Student: The target is the bacterial ribonuclease VapC: MADVDAAVADTHALMYHASGSPRLGKRAAAHFARCEAREAILYVPVAVIWEVGLLARGARVNLRRPPREFFADLFTNPAYQEYVLTAEQVFDADELRFTRDPFDALIVAAARELGLPLLTRDSDIAGSGAVRTIW

The starting design is a 72-residue minibinder: NPNDLSIAAIIKRRNAYNVFLRRGGQISHVREARAPDADLLAARLEALAREEPSPDFSAAIARFRRILEANR

Folding the sequences together gives this model.
Amino acid sequence: MADVDAAVADTHALMYHASGSPRLGKRAAAHFARCEAREAILYVPVAVIWEVGLLARGARVNLRRPPREFFADLFTNPAYQEYVLTAEQVFDADELRFTRDPFDALIVAAARELGLPLLTRDSDIAGSGAVRTIW
Amino acid sequence: NPNDLSIAAIIKRRNAYNVFLRRGGQISHVREARAPDADLLAARLEALAREEPSPDFSAAIARFRRILEANR
């Protein structure tokens, strides 16, 4: 039960927000804006944290600081919540067949476990029906 | 009263609850309890409501109790 909106971030949504990218969808951007105002909730799955770290190490994104510091700063705002990765989520993710990307599968599993929509532009995820999506 | 404490959300995780507290229209902090400890969290929130009375806060805690009962 929630009096405020709650959602789950995928990796690209978070990175677009962090960089101020116009690629962030309008509804996703509105959700982030409410989170910045502490008026909505966004769960960040550990799989997203892991993938951001990989992208930063491979120079695919520029966090301008170590990933640990980036996330420590993000989580000072209680609107943003780290969401634990568990073996049960891994088993749930393994049953999802719309993707071979383990990060996408784990992120969708986290959103399904929470019963929350996922902020994503990924058409395979949106078309799968596995989780409600917002962009 | 904009300074009144209330609950913005109660989100059930697989084996735990997140209770988001709100003051002044903004999420102020989050309390987490594993499912076996959730009754204790509810009791602590009730104690807090006696110190900071608010009809909305008391009503939200009662809803939390109903959610816990429904998930036993």
């Amino acid at each position: 039960m929630a009096d405020v909106d709650a959602a789950v971030a995928d990796t690209h949504a978070l990175m677009y927000h962090a960089s101020g990218s116009p690629r962030l969808g309008k509804r996703a951007a509105a959700h982030f804006a409410r989170c910045e105002a502490r008026e909505a909730i966004l769960y960040v799955p550990v799989a997203v944290i892991w993938e951001v770290g990989l992208l930063a190490r491979g120079a695919r994104v520029n966090l301008r600081r170590p990933p640990r510091e980036f996330f420590a700063d993000l989580f000072t705002n209680p609107a943003y919540q780290e969401y634990v990765l568990t073996a049960e989520q891994v088993f749930d993710a393994d049953e999802l067949r719309f993707t071979r990307d383990p990060f996408d599968a784990l992120i969708v599993a986290a959103a399904r476990e929470l019963g929350l929509p996922l902020l994503t532009r990924d058409s395979d995820i949106a078309g799968s029906g596995a989780v409600r999506t917002i962009w | 009263n904009p300074n009144d404490l209330s609950i913005a959300a109660i989100i059930k995780r697989r084996n735990a609850y997140n209770v988001f507290l709100r003051r002044g229209g903004q999420i102020s902090h989050v309390r987490e309890a594993r499912a076996p400890d959730a009754d204790l969290l509810a009791a602590r929130l009730e104690a807090l409501a006696r110190e900071e009375p608010s009809p909305d806060f008391s009503a939200a805690i009662a809803r939390f109790r109903r959610i816990l009962e429904a998930n036993r």

How does it sit?

Tutor: Every structure and outcome here is computed, not measured. The binder's first strand pairs with the target's N-terminal backbone, and the following loop reaches target Asp92 and Glu113. Its second strand lies over target Ile41, Tyr43 and Gln81, and its third meets the target loops around Arg38 and Pro78. This design is our first baseline.

Student: What happens with the binder mutations Phe20 to Tyr, Gly25 to Tyr and Arg63 to Gly?

Tutor: Phe20, in the second strand, rests on target Ile41, Tyr43 and Gln81. Loop residue Gly25 grazes target Arg38 and Glu39, and helical Arg63 touches target Met1. The modelled interface deteriorates sharply, leaving no reliable placement. The three effects cannot be separated here.

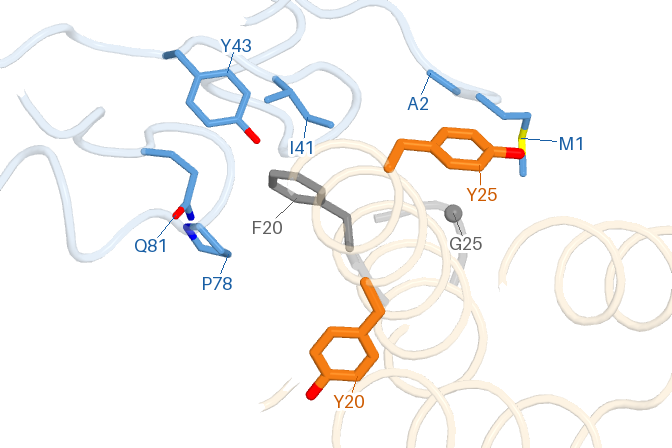
Phe20 to Tyr and Gly25 to Tyr, overlaid on the baseline pose near target Ile41, Tyr43 and Gln81, with old side chains gray, new ones orange and target residues blue. The close-ups each come from a single predicted structure, whose polar contacts are dashed; the text follows the consensus of the predictions, so the two can differ.

Student: And Ala9 to Ser, Arg14 to Gly and Arg63 to Phe?

Tutor: Ala9, in the first strand, touches target Ala2, and Arg63 touches target Met1. Loop residue Arg14 forms salt bridges with target Asp92 and Glu113. This candidate is far less likely to bind, by the model, and its position is uncertain. Glycine might loosen the loop, but any of the mutations could be responsible.

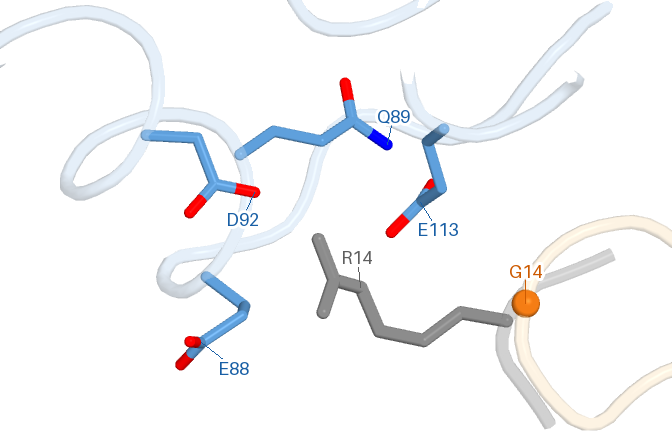
Arg14 to Gly, overlaid on the baseline pose near target Glu88, Asp92 and Glu113.

Student: What about Ile27 to Glu?

Tutor: Ile27, in the third strand, makes a backbone hydrogen bond with target Arg38 and nestles against that residue, Ile41 and Pro78. The modelled interface deteriorates greatly. No dependable pose emerges, probably because a carboxylate is costly to bury on this largely nonpolar patch.

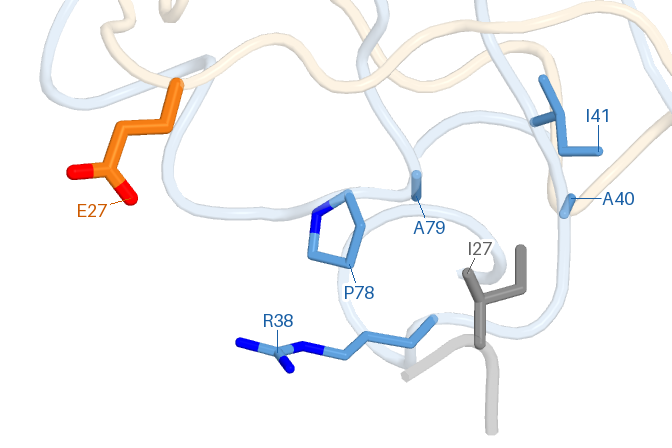
Ile27 to Glu, overlaid on the baseline pose near target Arg38, Ile41 and Pro78.

Student: And the opposite charge, Ile27 to Arg?

Tutor: Replacing the same packing residue, it too is far less likely to bind, by the model, with no convincing placement. Since both charges fare badly, the patch seems to need a hydrophobic side chain.

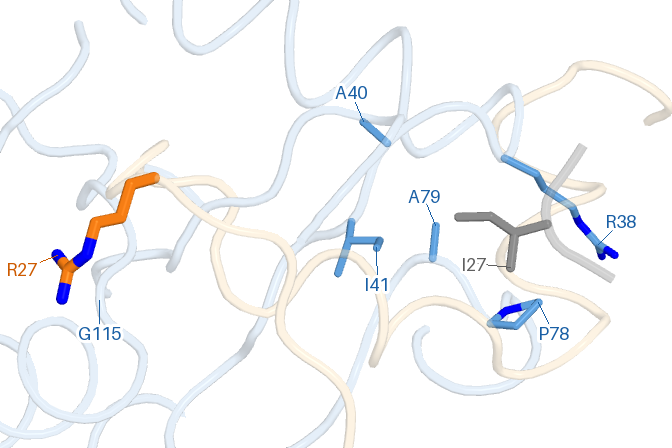
Ile27 to Arg, overlaid on the baseline pose near target Arg38, Ile41 and Pro78.

Student: What does Gly25 to His do?

Tutor: Gly25 only brushes target Arg38 and Glu39. The modelled interface deteriorates severely, and the pose becomes unreliable. The loop may need glycine's small size or backbone freedom, which would also fit the candidate with tyrosine there.

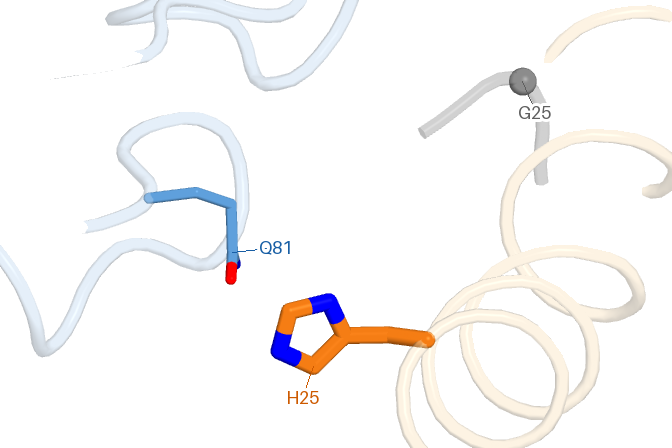
Gly25 to His, overlaid on the baseline pose, with target Gln81.

Student: How about Arg13 to Val?

Tutor: Arg13, in the first strand, lies against target Tyr83. By the model, binding becomes much less likely, with no trustworthy arrangement. Valine suits strands but may be too short to cover that aromatic ring.

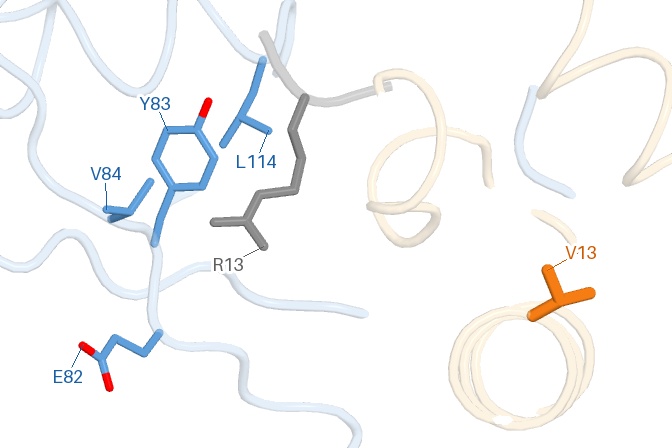
Arg13 to Val, overlaid on the baseline pose near target Tyr83 and Leu114.

Student: And Ser28 to Ile?

Tutor: Ser28, in the third strand, skims target Pro78. The modelled interface improves, and this becomes the baseline. Isoleucine touches that proline just as lightly, so its contacts don't explain the gain. Perhaps its branched side chain steadies the strand.

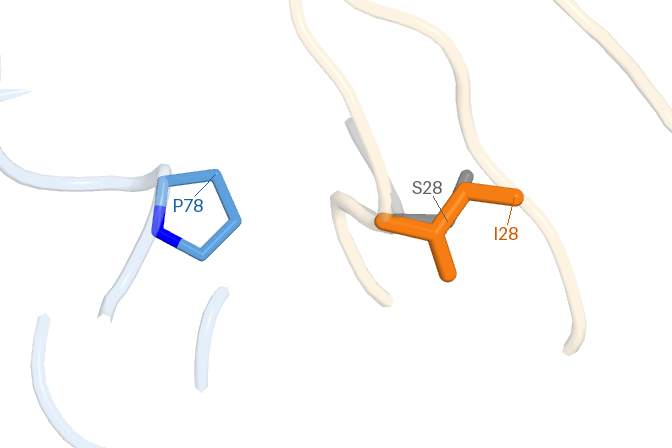
Ser28 to Ile beside target Pro78.

Student: What about Ala8 to Lys?

Tutor: In this baseline's first strand, Ala8 pairs with the backbone of target Asp3 and touches target Val4. The candidate is less likely to bind, by the model. Lysine gains a salt bridge to target Asp5 and a hydrogen bond to the backbone of target Glu39, but approaches the target's positive Arg34. Binder Ala9 and Ile10 also lose their hold on the target's N-terminus. Repulsion and lost pairing probably outweigh the gains.

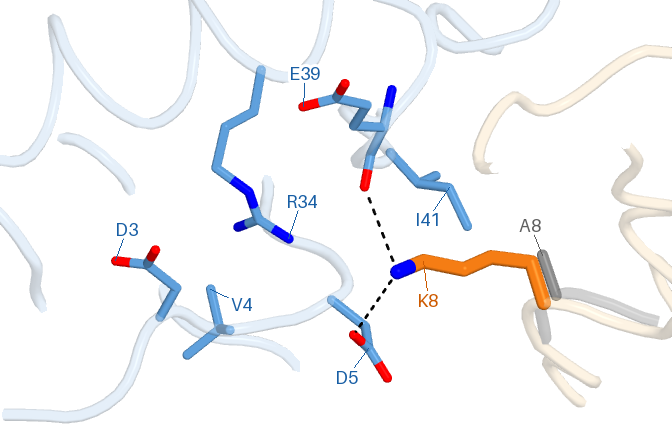
Ala8 to Lys near target Asp5, Arg34 and Glu39.

Student: And Ala8 to Arg?

Tutor: Starting from the same contacts with target Asp3 and Val4, the modelled interface deteriorates. Arginine repeats lysine's gains and losses, while the pose shifts and binder Ile11 leaves target Ile41. Long, positive side chains seem to disturb the pairing here, so alanine stays.

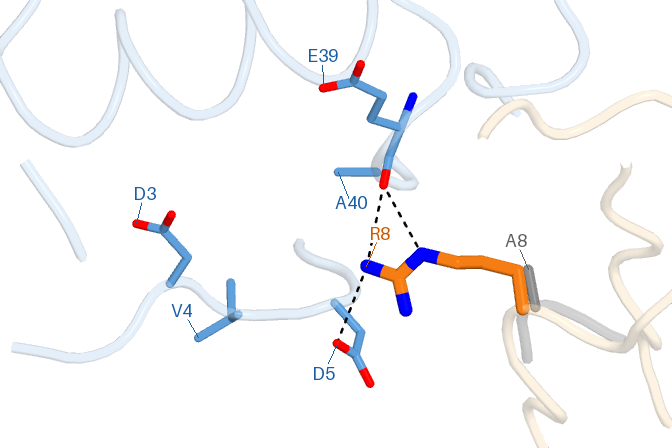
Ala8 to Arg near target Val4, Asp5 and Glu39.

Student: What comes of Arg14 to Pro?

Tutor: Arg14 lies against target Glu88 and Glu113, with salt bridges to target Asp92 and Glu113. The candidate is more likely to bind, by the model, and becomes the baseline. Proline keeps only the packing against target Glu113, and binder Ile11 loses contact with target Ile41. The salt bridges appear dispensable. Proline may fix the loop in a useful shape, which the earlier glycine would not.

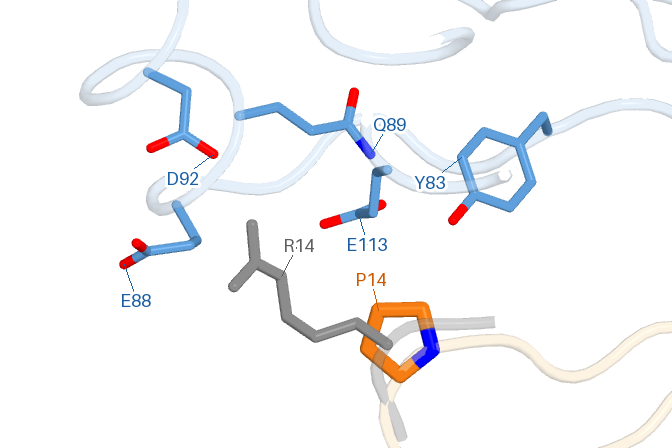
Arg14 to Pro near target Glu88, Asp92 and Glu113.

Student: And His29 to Gly?

Tutor: His29, in the third strand, has no lasting target contact. The modelled interface deteriorates, so the baseline stands. Glycine grazes target Pro78 and binder Ile27 gains target Ala40, but binder Ala8 and Ala9 lose contacts with the target's N-terminus. A more flexible strand might alter how the sheet sits.

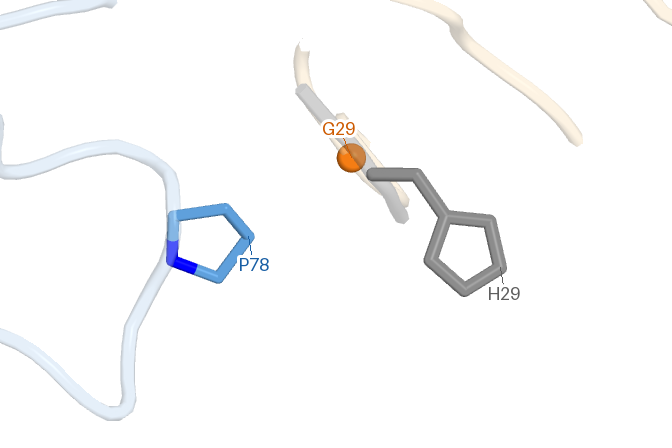
His29 to Gly near target Pro78.

Student: What about Ala9 to Ser, Asn18 to Tyr and Phe20 to Lys?

Tutor: Ala9 touches target Ala2. In the second strand, Asn18 hydrogen-bonds to target Tyr43, and Phe20 covers target Ile41 and Gln81. Binding is far less likely, by the model, and no clear pose remains. Putting a charge over the target's isoleucine is a plausible cause, though it is not isolated.

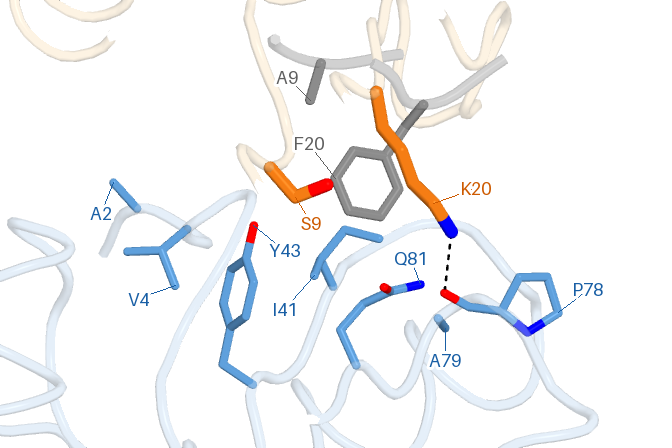
Phe20 to Lys and Ala9 to Ser, with target Ala2, Ile41, Tyr43 and Gln81.

Student: And Asn18 to Asp?

Tutor: Asn18's partner is target Tyr43. The modelled interface is essentially unchanged, and the baseline stays. Aspartate keeps the hydrogen bond, while binder Arg13 gains contact with target Leu114. Either short side chain can presumably accept a bond from the tyrosine hydroxyl.

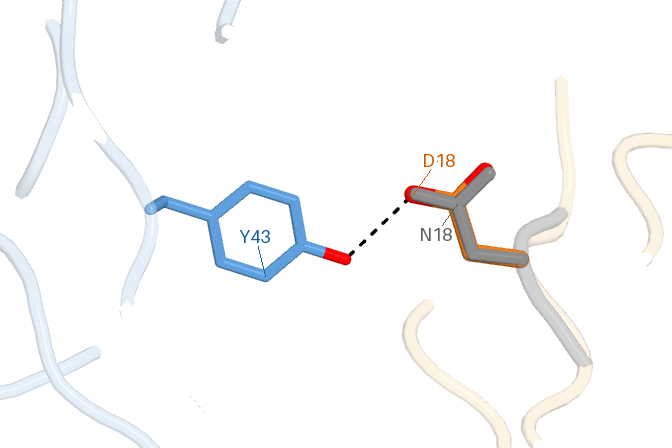
Asn18 to Asp beside target Tyr43.

Student: What if Asn18 to Asp, His29 to Gly and Glu32 to Lys come together?

Tutor: Asn18 bonds to target Tyr43, while His29 and Glu32, in the third strand, have no consistent target partner. The modelled interface improves, and all three mutations enter the baseline. Asp18 keeps its bond, Gly29 brushes target Pro78, and Lys32 hydrogen-bonds to target Gln81. Binder Arg22 gains target Met1 and Ala2, and binder Ile27 gains target Ala79. Binder Ala8, Ala9 and Val30 let go of target Asp3, Ala2 and Gln81, respectively.

Alone, Asp18 is neutral and Gly29 unfavorable, which points toward Lys32. It never appears by itself, however, so the gain may depend on the combination.

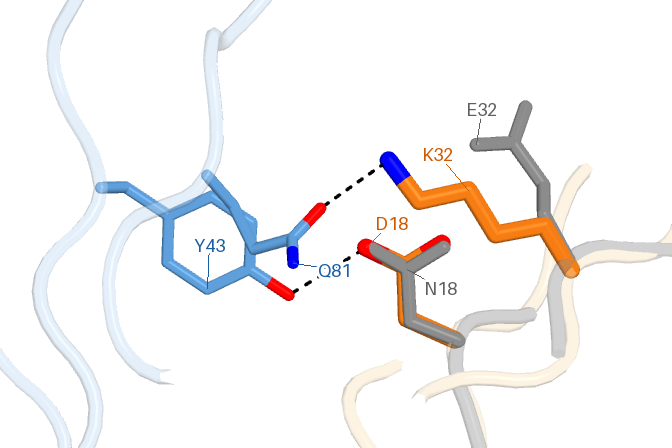
Asn18 to Asp and Glu32 to Lys, with target Tyr43 and Gln81.

Student: How does Gln26 to Glu fare?

Tutor: Gln26, in the third strand, hydrogen-bonds to the backbone of target Ala37 and leans on target Arg38. The candidate is about as likely to bind, by the model, and is not kept. Glutamate retains the packing but loses the bond. Attraction to the arginine may compensate.

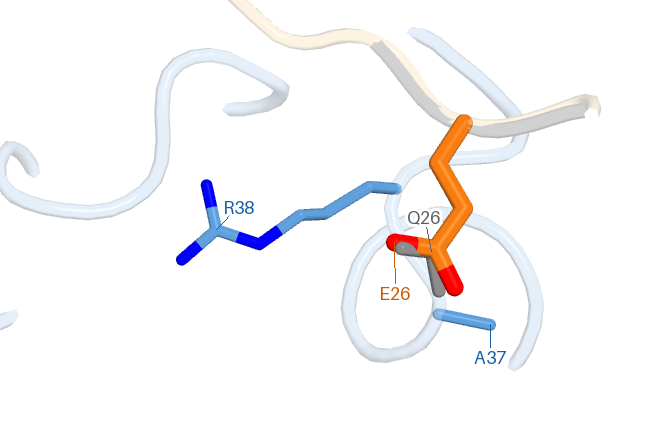
Gln26 to Glu beside target Ala37 and Arg38.

Student: And Pro2 to Asp?

Tutor: Pro2, in the binder's N-terminal loop, makes no regular target contact. The modelled interface holds level, and the baseline stays. Aspartate finds no steady partner either, probably explaining the lack of effect.

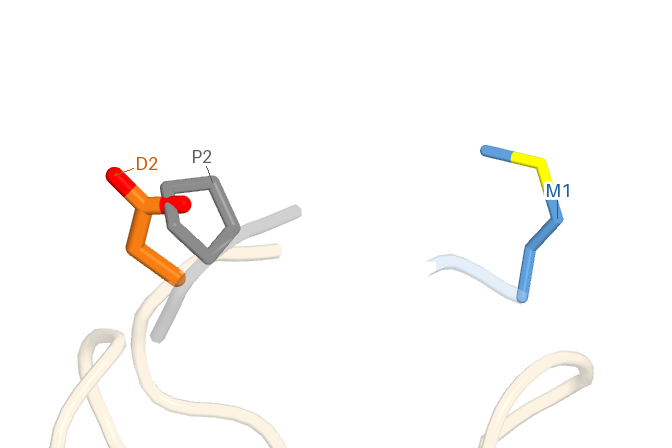
Pro2 to Asp, with target Met1.

Student: Which design is best overall?

Tutor: The one carrying Arg14 to Pro, Asn18 to Asp, Ser28 to Ile, His29 to Gly and Glu32 to Lys. Its predicted interface is confident, and by the model it is far more likely to bind than the start.

Its sequence is: NPNDLSIAAIIKRPNAYDVFLRRGGQIIGVRKARAPDADLLAARLEALAREEPSPDFSAAIARFRRILEANR

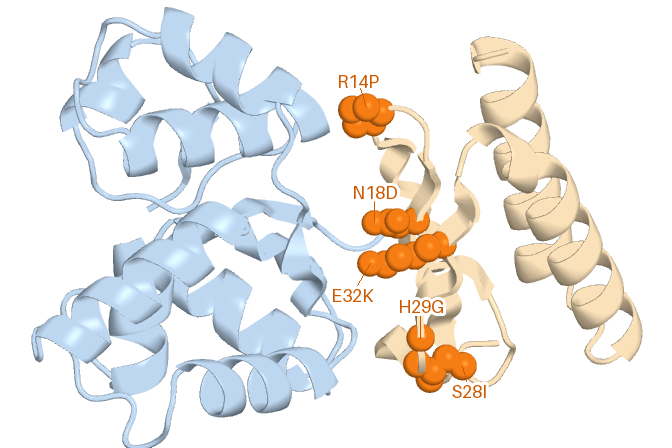
The final complex, with the target pale blue, the binder pale orange and side chains that differ from the start as orange spheres.

Student: So what does this target want from a binder?

Tutor: The predictions favor a hydrophobic center, with binder Ile27 against target Ile41 and Pro78, and binder Phe20 over target Ile41 and Tyr43, although Phe20 is never changed alone. Around it, they favor a small Ala8 pairing with the target's N-terminal backbone, a long Arg13 against target Tyr83, and Asn or Asp at binder position 18 bonding to target Tyr43. Binder Lys32, reaching target Gln81, is supported only in combination.

Binder shape appears to matter too, with Pro14 and Gly25 in the loops and Ile28 in the third strand. The predictions argue against charge at binder position 27, long positive side chains at 8, valine at 13, bulk at 25, and glycine at 29 on its own.